Researcher: The target is the DHHA1 domain-containing protein from Mycoplasmopsis felis.

Target sequence: MCIARIKGSKYISKYWFTKNRQWYSTIKVSKLLENLTEVKTGYYLAYSDQEYSNDVISIASNEVLRVKGRIASFVVGKLEKSNLYKLSARGLDANIQIICEAVGGGGHFSAAAAETNEDLDTFIDNIKHAINTIEKR

Starting minibinder: QKLPSEAQLLILVRMMEPELTEEQRQAKVEELIAQGRPAIIKMAEALAEKLVKEEGVEPPDGMTLEEFKEMILDAFGLN

Co-folded model of the target and the binder:
């Protein structure tokens, strides 16, 4: 079993990742939320073109809602080792299922997701449009 | 120039002081916002030191502590 040393963050050895998974995932969540914005009162969106695990994307959407006064979170990242962008959405007494369905996804009333092979900018525009047009409760 | 979002600051405080209640954590975030960017940077640098010196974290790729501090600062939008 060898410890691999890799310049930059392009390759992290399996051994290193196994020992450091908890804090590294938490730091990745913070990085994913770097550009978090309110796109509609109480509705928050963050996105990145960098690769993230499914778990980090999901955790990030929950972390957004830990701040008081927030109703819904939408977090998008690129899935590791894929061409897919993943949206993870969470709501506090808000129907985010219909928003995710509008962008090709689905789920439950307060927890839903979508995936796309479209480019990030197109996916984000569609999400923003769905957030702003879904007002018919 | 911008401060990290409240969500990012809650993450930072939780990593530094995991024993705080949710209410105490939110109050600490309000204090950090009031103190401004230099205080937040200082806490993020202290987090990097805590991870290595107290929790036994191995920085990736043989990073020095200073390089690891830069990685942590970047994760919170502070560089």
């Amino acid at each position: 079993m060898c410890i691999a040393r890799i310049k930059g963050s392009k390759y992290i050895s399996k051994y290193w990742f196994t020992k450091n998974r908890q804090w590294y995932s938490t730091i990745k969540v913070s990085k994913l939320l770097e550009n978090l914005t309110e796109v509609k009162t109480g509705y928050y969106l963050a996105y990145s073109d960098q690769e993230y695990s499914n778990d980090v994307i999901s955790i990030a959407s929950n972390e957004v809602l830990r701040v008081k006064g927030r109703i819904a979170s939408f977090v998008v990242g690129k899935l590791e080792k894929s061409n897919l962008y993943k949206l993870s959405a969470r709501g506090l007494d808000a129907n985010i299922q219909i928003i995710c369905e509008a962008v090709g996804g689905g789920g439950h009333f307060s927890a839903a997701a979508a995936e796309t092979n479209e480019d990030l900018d197109t996916f984000i525009d569609n999400i923003k449009h769905a957030i702003n047009t879904i007002e018919k409760r | 120039q911008k401060l990290p979002s409240e969500a990012q600051l809650l993450i930072l405080v939780r990593m530094m002081e995991p024993e705080l209640t949710e209410e105490q954590r939110q109050a600490k975030v309000e204090e950090l916002i009031a103190q401004g960017r230099p205080a937040i940077i200082k806490m993020a640098e202290a987090l990097a030191e805590k991870l290595v010196k107290e929790e036994g974290v191995e920085p990736p790729d043989g990073m020095t502590l200073e390089e690891f501090k830069e990685m942590i600062l970047d994760a919170f939008g502070l560089n």

Modeller: Every structure and binding outcome here is a computational prediction, not a measurement.

Researcher: What happens with D74E, in the binder's fourth helix?

Modeller: It is predicted to destabilize the complex greatly. Glu74 keeps the salt bridge that Asp74 makes with target Lys31, while binder Leu10 loses target Val67. These contacts hardly explain so large a setback, but matching the charge is evidently not enough. The starting sequence remains the working design.

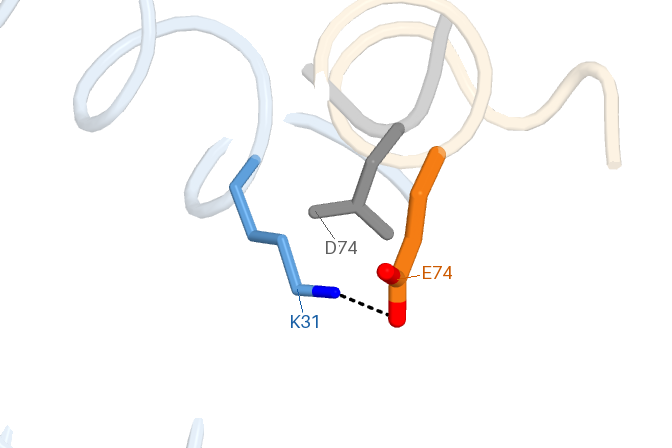
D74E beside target Lys31, with the old side chain gray, the new one orange and target residues blue. Dashes in these pictures mark polar contacts in a single prediction; a bond that most other predictions lack is treated as absent in the text.

Researcher: And M15Y, in the first helix?

Modeller: The prediction is a less stable complex, so methionine stays. Met15 lies against target Trp23, Thr26 and Ile27, whereas tyrosine misses Ile27. Binder Phe68 and Met71 also lose target Trp23, and binder Ile11 loses target Ser30. A rigid ring probably fits this patch less well than a flexible chain.

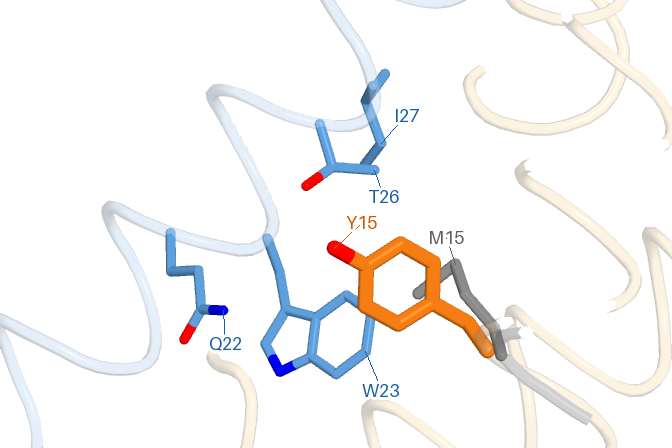
M15Y with target Gln22, Trp23, Thr26 and Ile27.

Researcher: How does loop mutation P59L do with A75I, in the fourth helix?

Modeller: Together they are predicted to destabilize the complex severely, and neither is kept. Leu59 only grazes target Trp16. Ala75 touches target Ile27 and hydrogen-bonds through its backbone to target Ser30 and Lys31; isoleucine retains only the Ile27 contact. Despite some gains along the first helix, binder Leu10, Met71 and Ile72 lose contacts. Extra bulk may hold the backbone away, though the mutations cannot be separated.

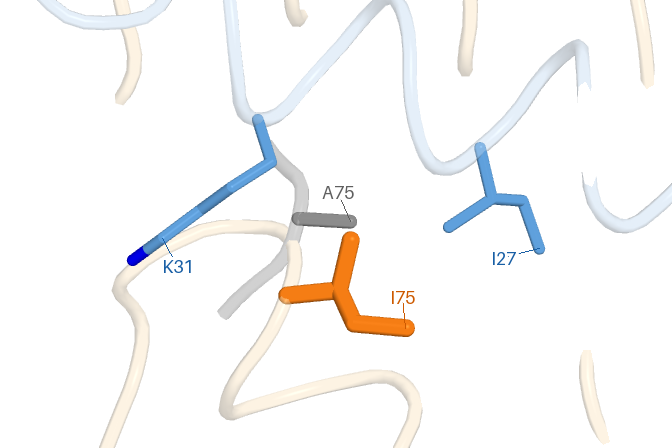
A75I with target Ile27 and Lys31.

Researcher: What about I11V with A75V?

Modeller: This candidate is predicted to be strongly destabilizing and is dropped. It has no reliable binding arrangement, so its contacts cannot be read. Valine shortens first-helix Ile11, which rests on target Ser30, and adds branching at binder position 75. Either could matter.

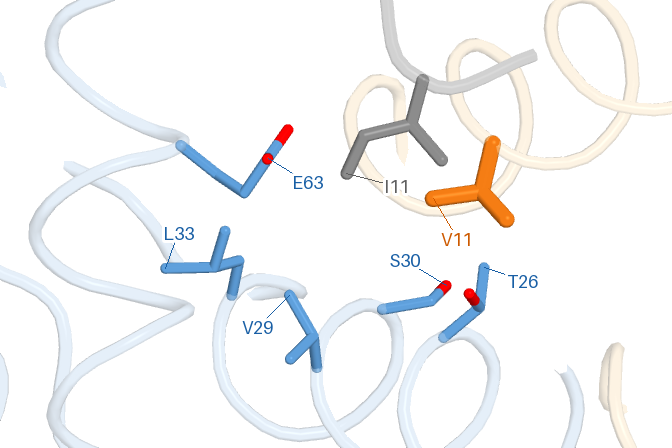
I11V with target Thr26, Val29, Ser30, Leu33 and Glu63.

Researcher: What does Q8I do in the first helix?

Modeller: A large loss of stability is predicted, so glutamine stays. Gln8 hydrogen-bonds to target Ser30, including its backbone, and leans on target Leu33. Isoleucine keeps the Leu33 contact but has no amide for those bonds, the likely cost. Binder Ile11 also loses target Ser30, although binder Ile72 gains target Trp23.

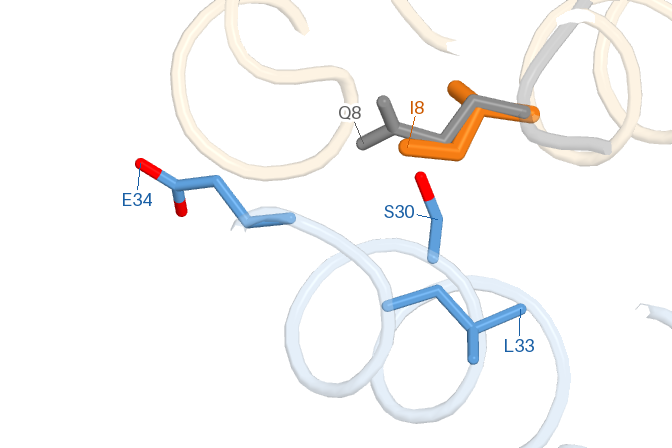
Q8I with target Ser30, Leu33 and Glu34.

Researcher: And P60G together with A75T?

Modeller: The pair is predicted to destabilize the complex heavily and is discarded. No trustworthy pose emerges. Binder Pro60 has no lasting target contact, but glycine could loosen its loop, while threonine might crowd the spot where Ala75 approaches the target.

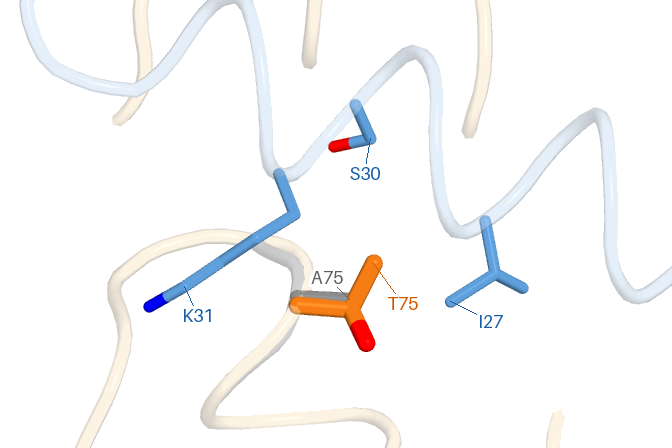
A75T, laid onto the earlier design's pose, with target Ile27, Ser30 and Lys31.

Researcher: How about E6F, near the start of the first helix?

Modeller: It is predicted to destabilize the complex, and is not kept. Phenylalanine touches target Val67 just as glutamate does, and binder Gln8 adds packing against target Ser30. The contacts leave the decline unexplained.

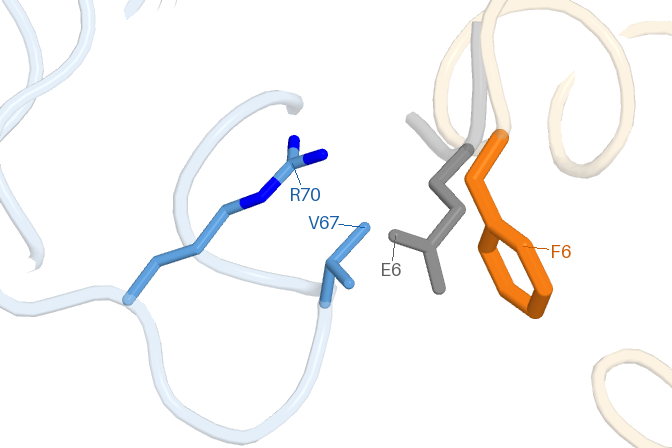
E6F with target Val67 and Arg70.

Researcher: What comes of R14L with D61E?

Modeller: Predicted stability is essentially unchanged, and the working design stands. In the first helix, Arg14 forms a salt bridge with target Glu63 but sits near the like-charged target Arg66. Leucine gives up attraction and repulsion alike, which may roughly cancel. Binder loop position 61 makes no steady contact either way. Elsewhere, packing gains and losses are mixed, and binder Arg25 comes near target Arg66.

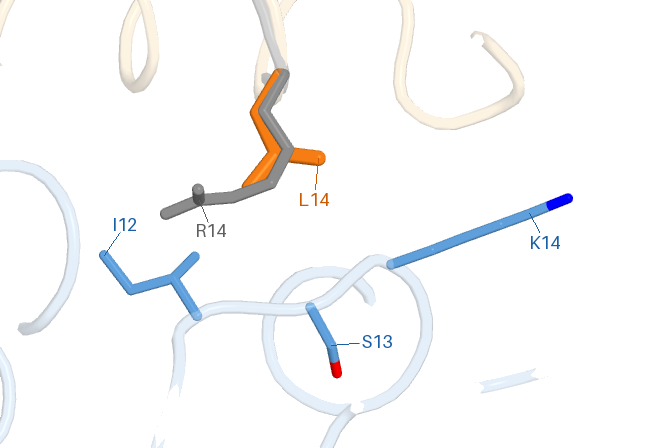
R14L, with the old binder laid onto the new pose, near target Ile12, Ser13 and Lys14.

Researcher: And I11V paired with F68L?

Modeller: The complex is predicted to be far less stable, so both are left behind. There is no dependable pose to inspect. Shrinking binder Ile11 and fourth-helix Phe68 could loosen the fit against target Ser30 and Trp23, respectively. I11V is never tested alone, so its share is uncertain.

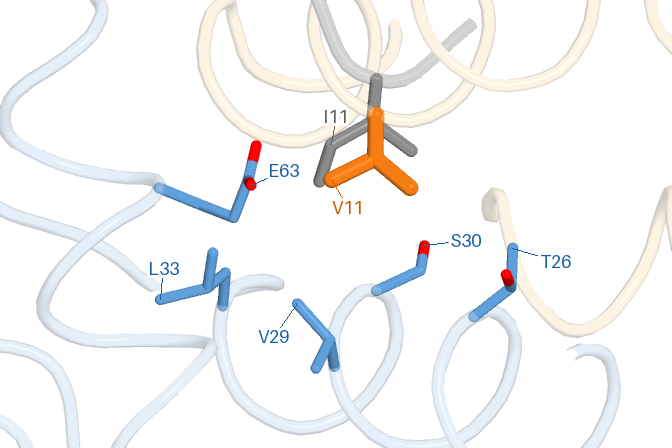
I11V with target Thr26, Val29, Ser30, Leu33 and Glu63.

Researcher: What about E6K with Q26E, which is in the second helix?

Modeller: This candidate is predicted to stabilize the complex and becomes the working design. Lys6 preserves the contact with target Val67. Binder Gln26 has no steady partner, but Glu26 lies against target Lys68 and forms a salt bridge with it. That charge pair is a plausible explanation, though Lys6 may contribute too.

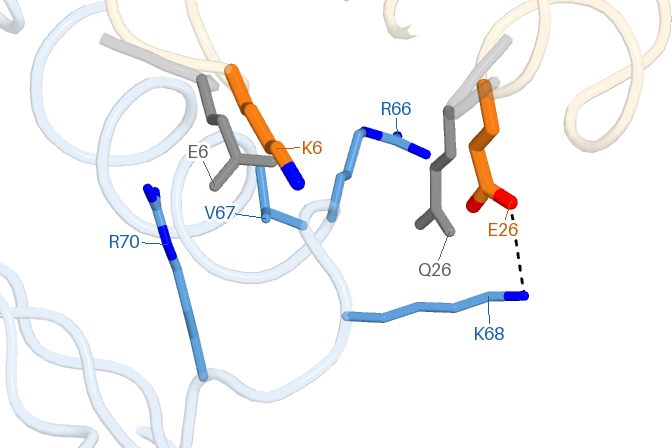
E6K and Q26E with target Arg66, Val67, Lys68 and Arg70.

Researcher: How do E22K and L47I fare, in the second and third helices?

Modeller: They are predicted to destabilize the complex, and neither carries forward. Binder Glu22 brushes target Arg66, whereas lysine makes no steady contact and might be repelled. Position 47 stays off the interface with either residue, but could affect the binder's own packing. Binder Phe76 also loses target Ile27.

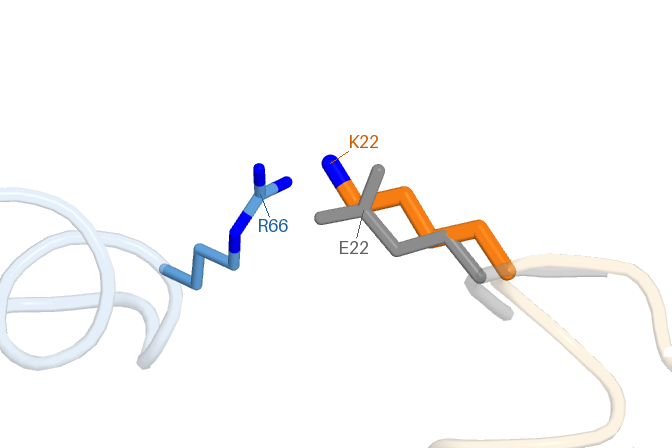
E22K with target Arg66.

Researcher: And A7W, in the first helix?

Modeller: Severe destabilization is predicted, so alanine stays. Ala7 lightly touches target Leu33, Glu63, Val64, Val67 and Arg70. With tryptophan, the binder has no convincing placement. Those faint contacts probably mark a confined space with too little room for a large ring.

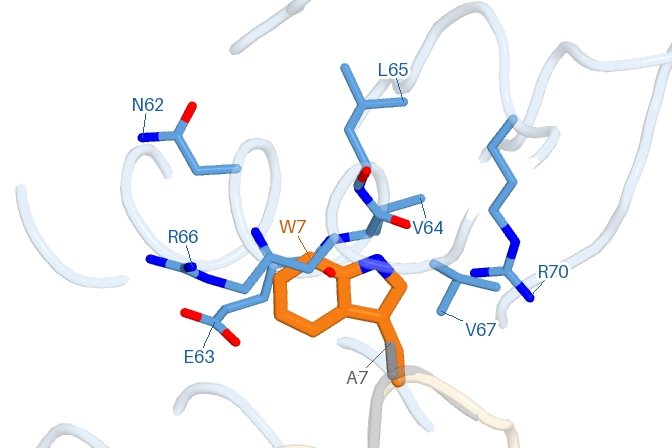
A7W, laid onto the earlier design's pose, with target Asn62 through Val67 and Arg70.

Researcher: What does E26D do?

Modeller: It is predicted to stabilize the complex further and joins the working design. Aspartate keeps the salt bridge to target Lys68 while giving up glutamate's packing against it. The shorter chain may hold the charge in place with less flexibility to lose, though the contacts alone do not show why it helps.

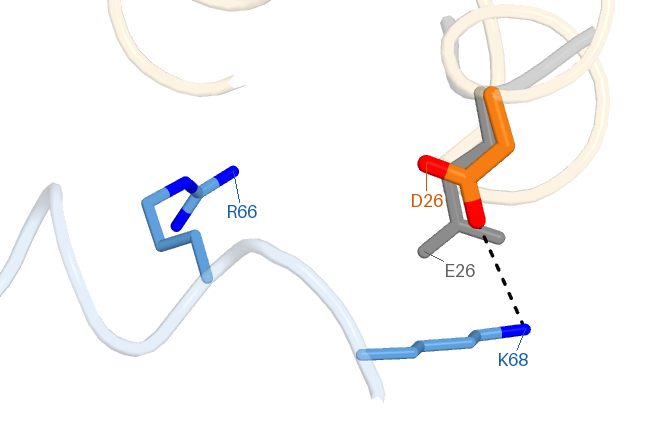
E26D with target Arg66 and Lys68.

Researcher: And M71F, in the fourth helix?

Modeller: It is predicted to leave stability about where it is, so Met71 is retained. Phenylalanine keeps methionine's contact with target Trp23 and adds target Tyr24, but binder Ala75 loses target Ile27. The gain and loss may offset each other.

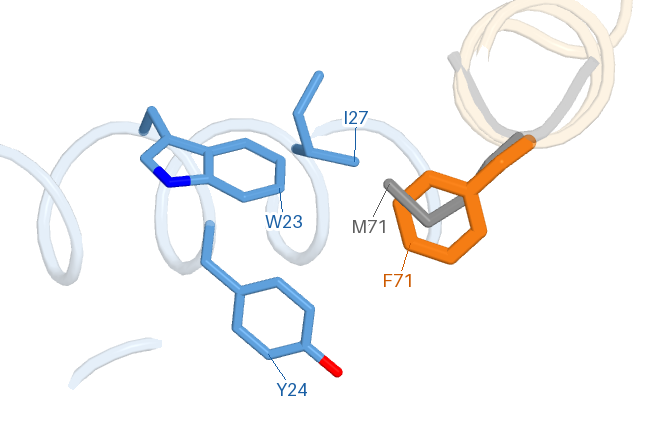
M71F with target Trp23, Tyr24 and Ile27.

Researcher: What about its neighbour, I72L?

Modeller: The predictions show a destabilized complex, so isoleucine stays. Binder Ile72 sits firmly against target Ile27, which leucine only skims, and binder Ala75 loses that residue too. The two side chains are the same size, so the position of the branch seems to matter.

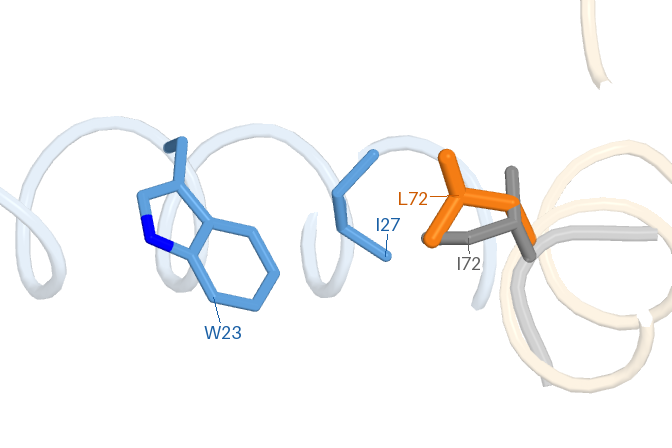
I72L with target Trp23 and Ile27.

Researcher: How does A75D do?

Modeller: It is predicted to destabilize the complex sharply and is set aside. No credible pose remains, even though target Lys31 is nearby as a potential charge partner. This mutation stands alone, and every candidate enlarging binder Ala75 fares badly. The likely common thread is that a small side chain lets the backbone reach target Ser30 and Lys31; burying a charge beside target Ile27 may add to the cost.

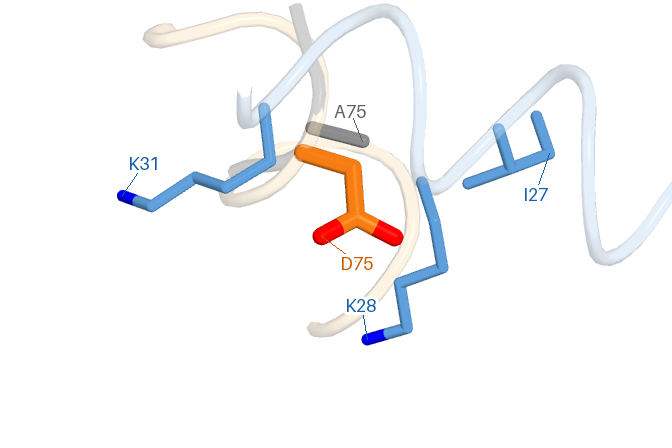
A75D with target Ile27, Lys28 and Lys31.

Researcher: And S5D, in the loop before the first helix?

Modeller: A more stable complex is predicted, and it enters the working design. Ser5 makes only glancing contact with target Leu33 and Leu36. Aspartate settles against Leu36 and forms a salt bridge with target Arg70, probably helping by giving that positive charge a partner.

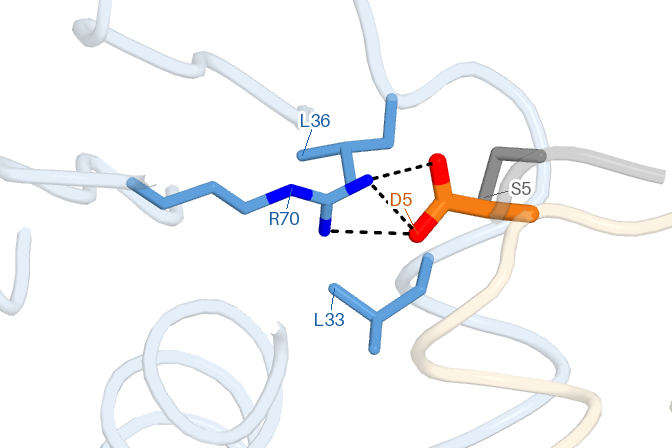
S5D with target Leu33, Leu36 and Arg70.

Researcher: Which design comes out best overall?

Modeller: The one carrying S5D, E6K and Q26D, the last reached by way of glutamate. It is predicted to form a far more stable complex than the starting design, with a confidently modelled interface.

Final sequence: QKLPDKAQLLILVRMMEPELTEEQRDAKVEELIAQGRPAIIKMAEALAEKLVKEEGVEPPDGMTLEEFKEMILDAFGLN

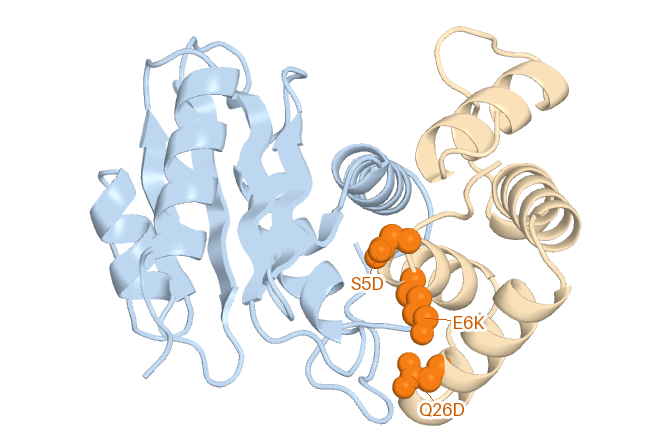
The whole final complex, with the target pale blue, the binder pale orange and side chains that differ from the start as orange spheres.

Researcher: What does this target want from a binder?

Modeller: The predictions favor a closely fitted hydrophobic patch over target Trp23 and Ile27, supplied by binder Met15, Leu51, Val57, Phe68, Met71, Ile72 and Phe76. Flexible methionine suits position 15 and isoleucine suits 72, while 71 tolerates phenylalanine. At target Ser30, they favor hydrogen bonds from binder Gln8 and the Ala75 backbone, with Ile11 alongside. Binder Lys6 and Leu10 cover target Val67.

Around this patch, they favor short acidic side chains facing positive charges: binder Asp5 with target Arg70, Asp26 with target Lys68, and Asp74 with target Lys31. The bridge from binder Arg14 to target Glu63 appears dispensable.

They argue against enlarging binder Ala7 or Ala75, removing the amide at position 8, lengthening Asp26 or Asp74, and placing phenylalanine at 6 or tyrosine at 15. Shortening Ile11 or Phe68 and reversing the charge of Glu22 also look unfavorable, though that evidence comes only from paired mutations.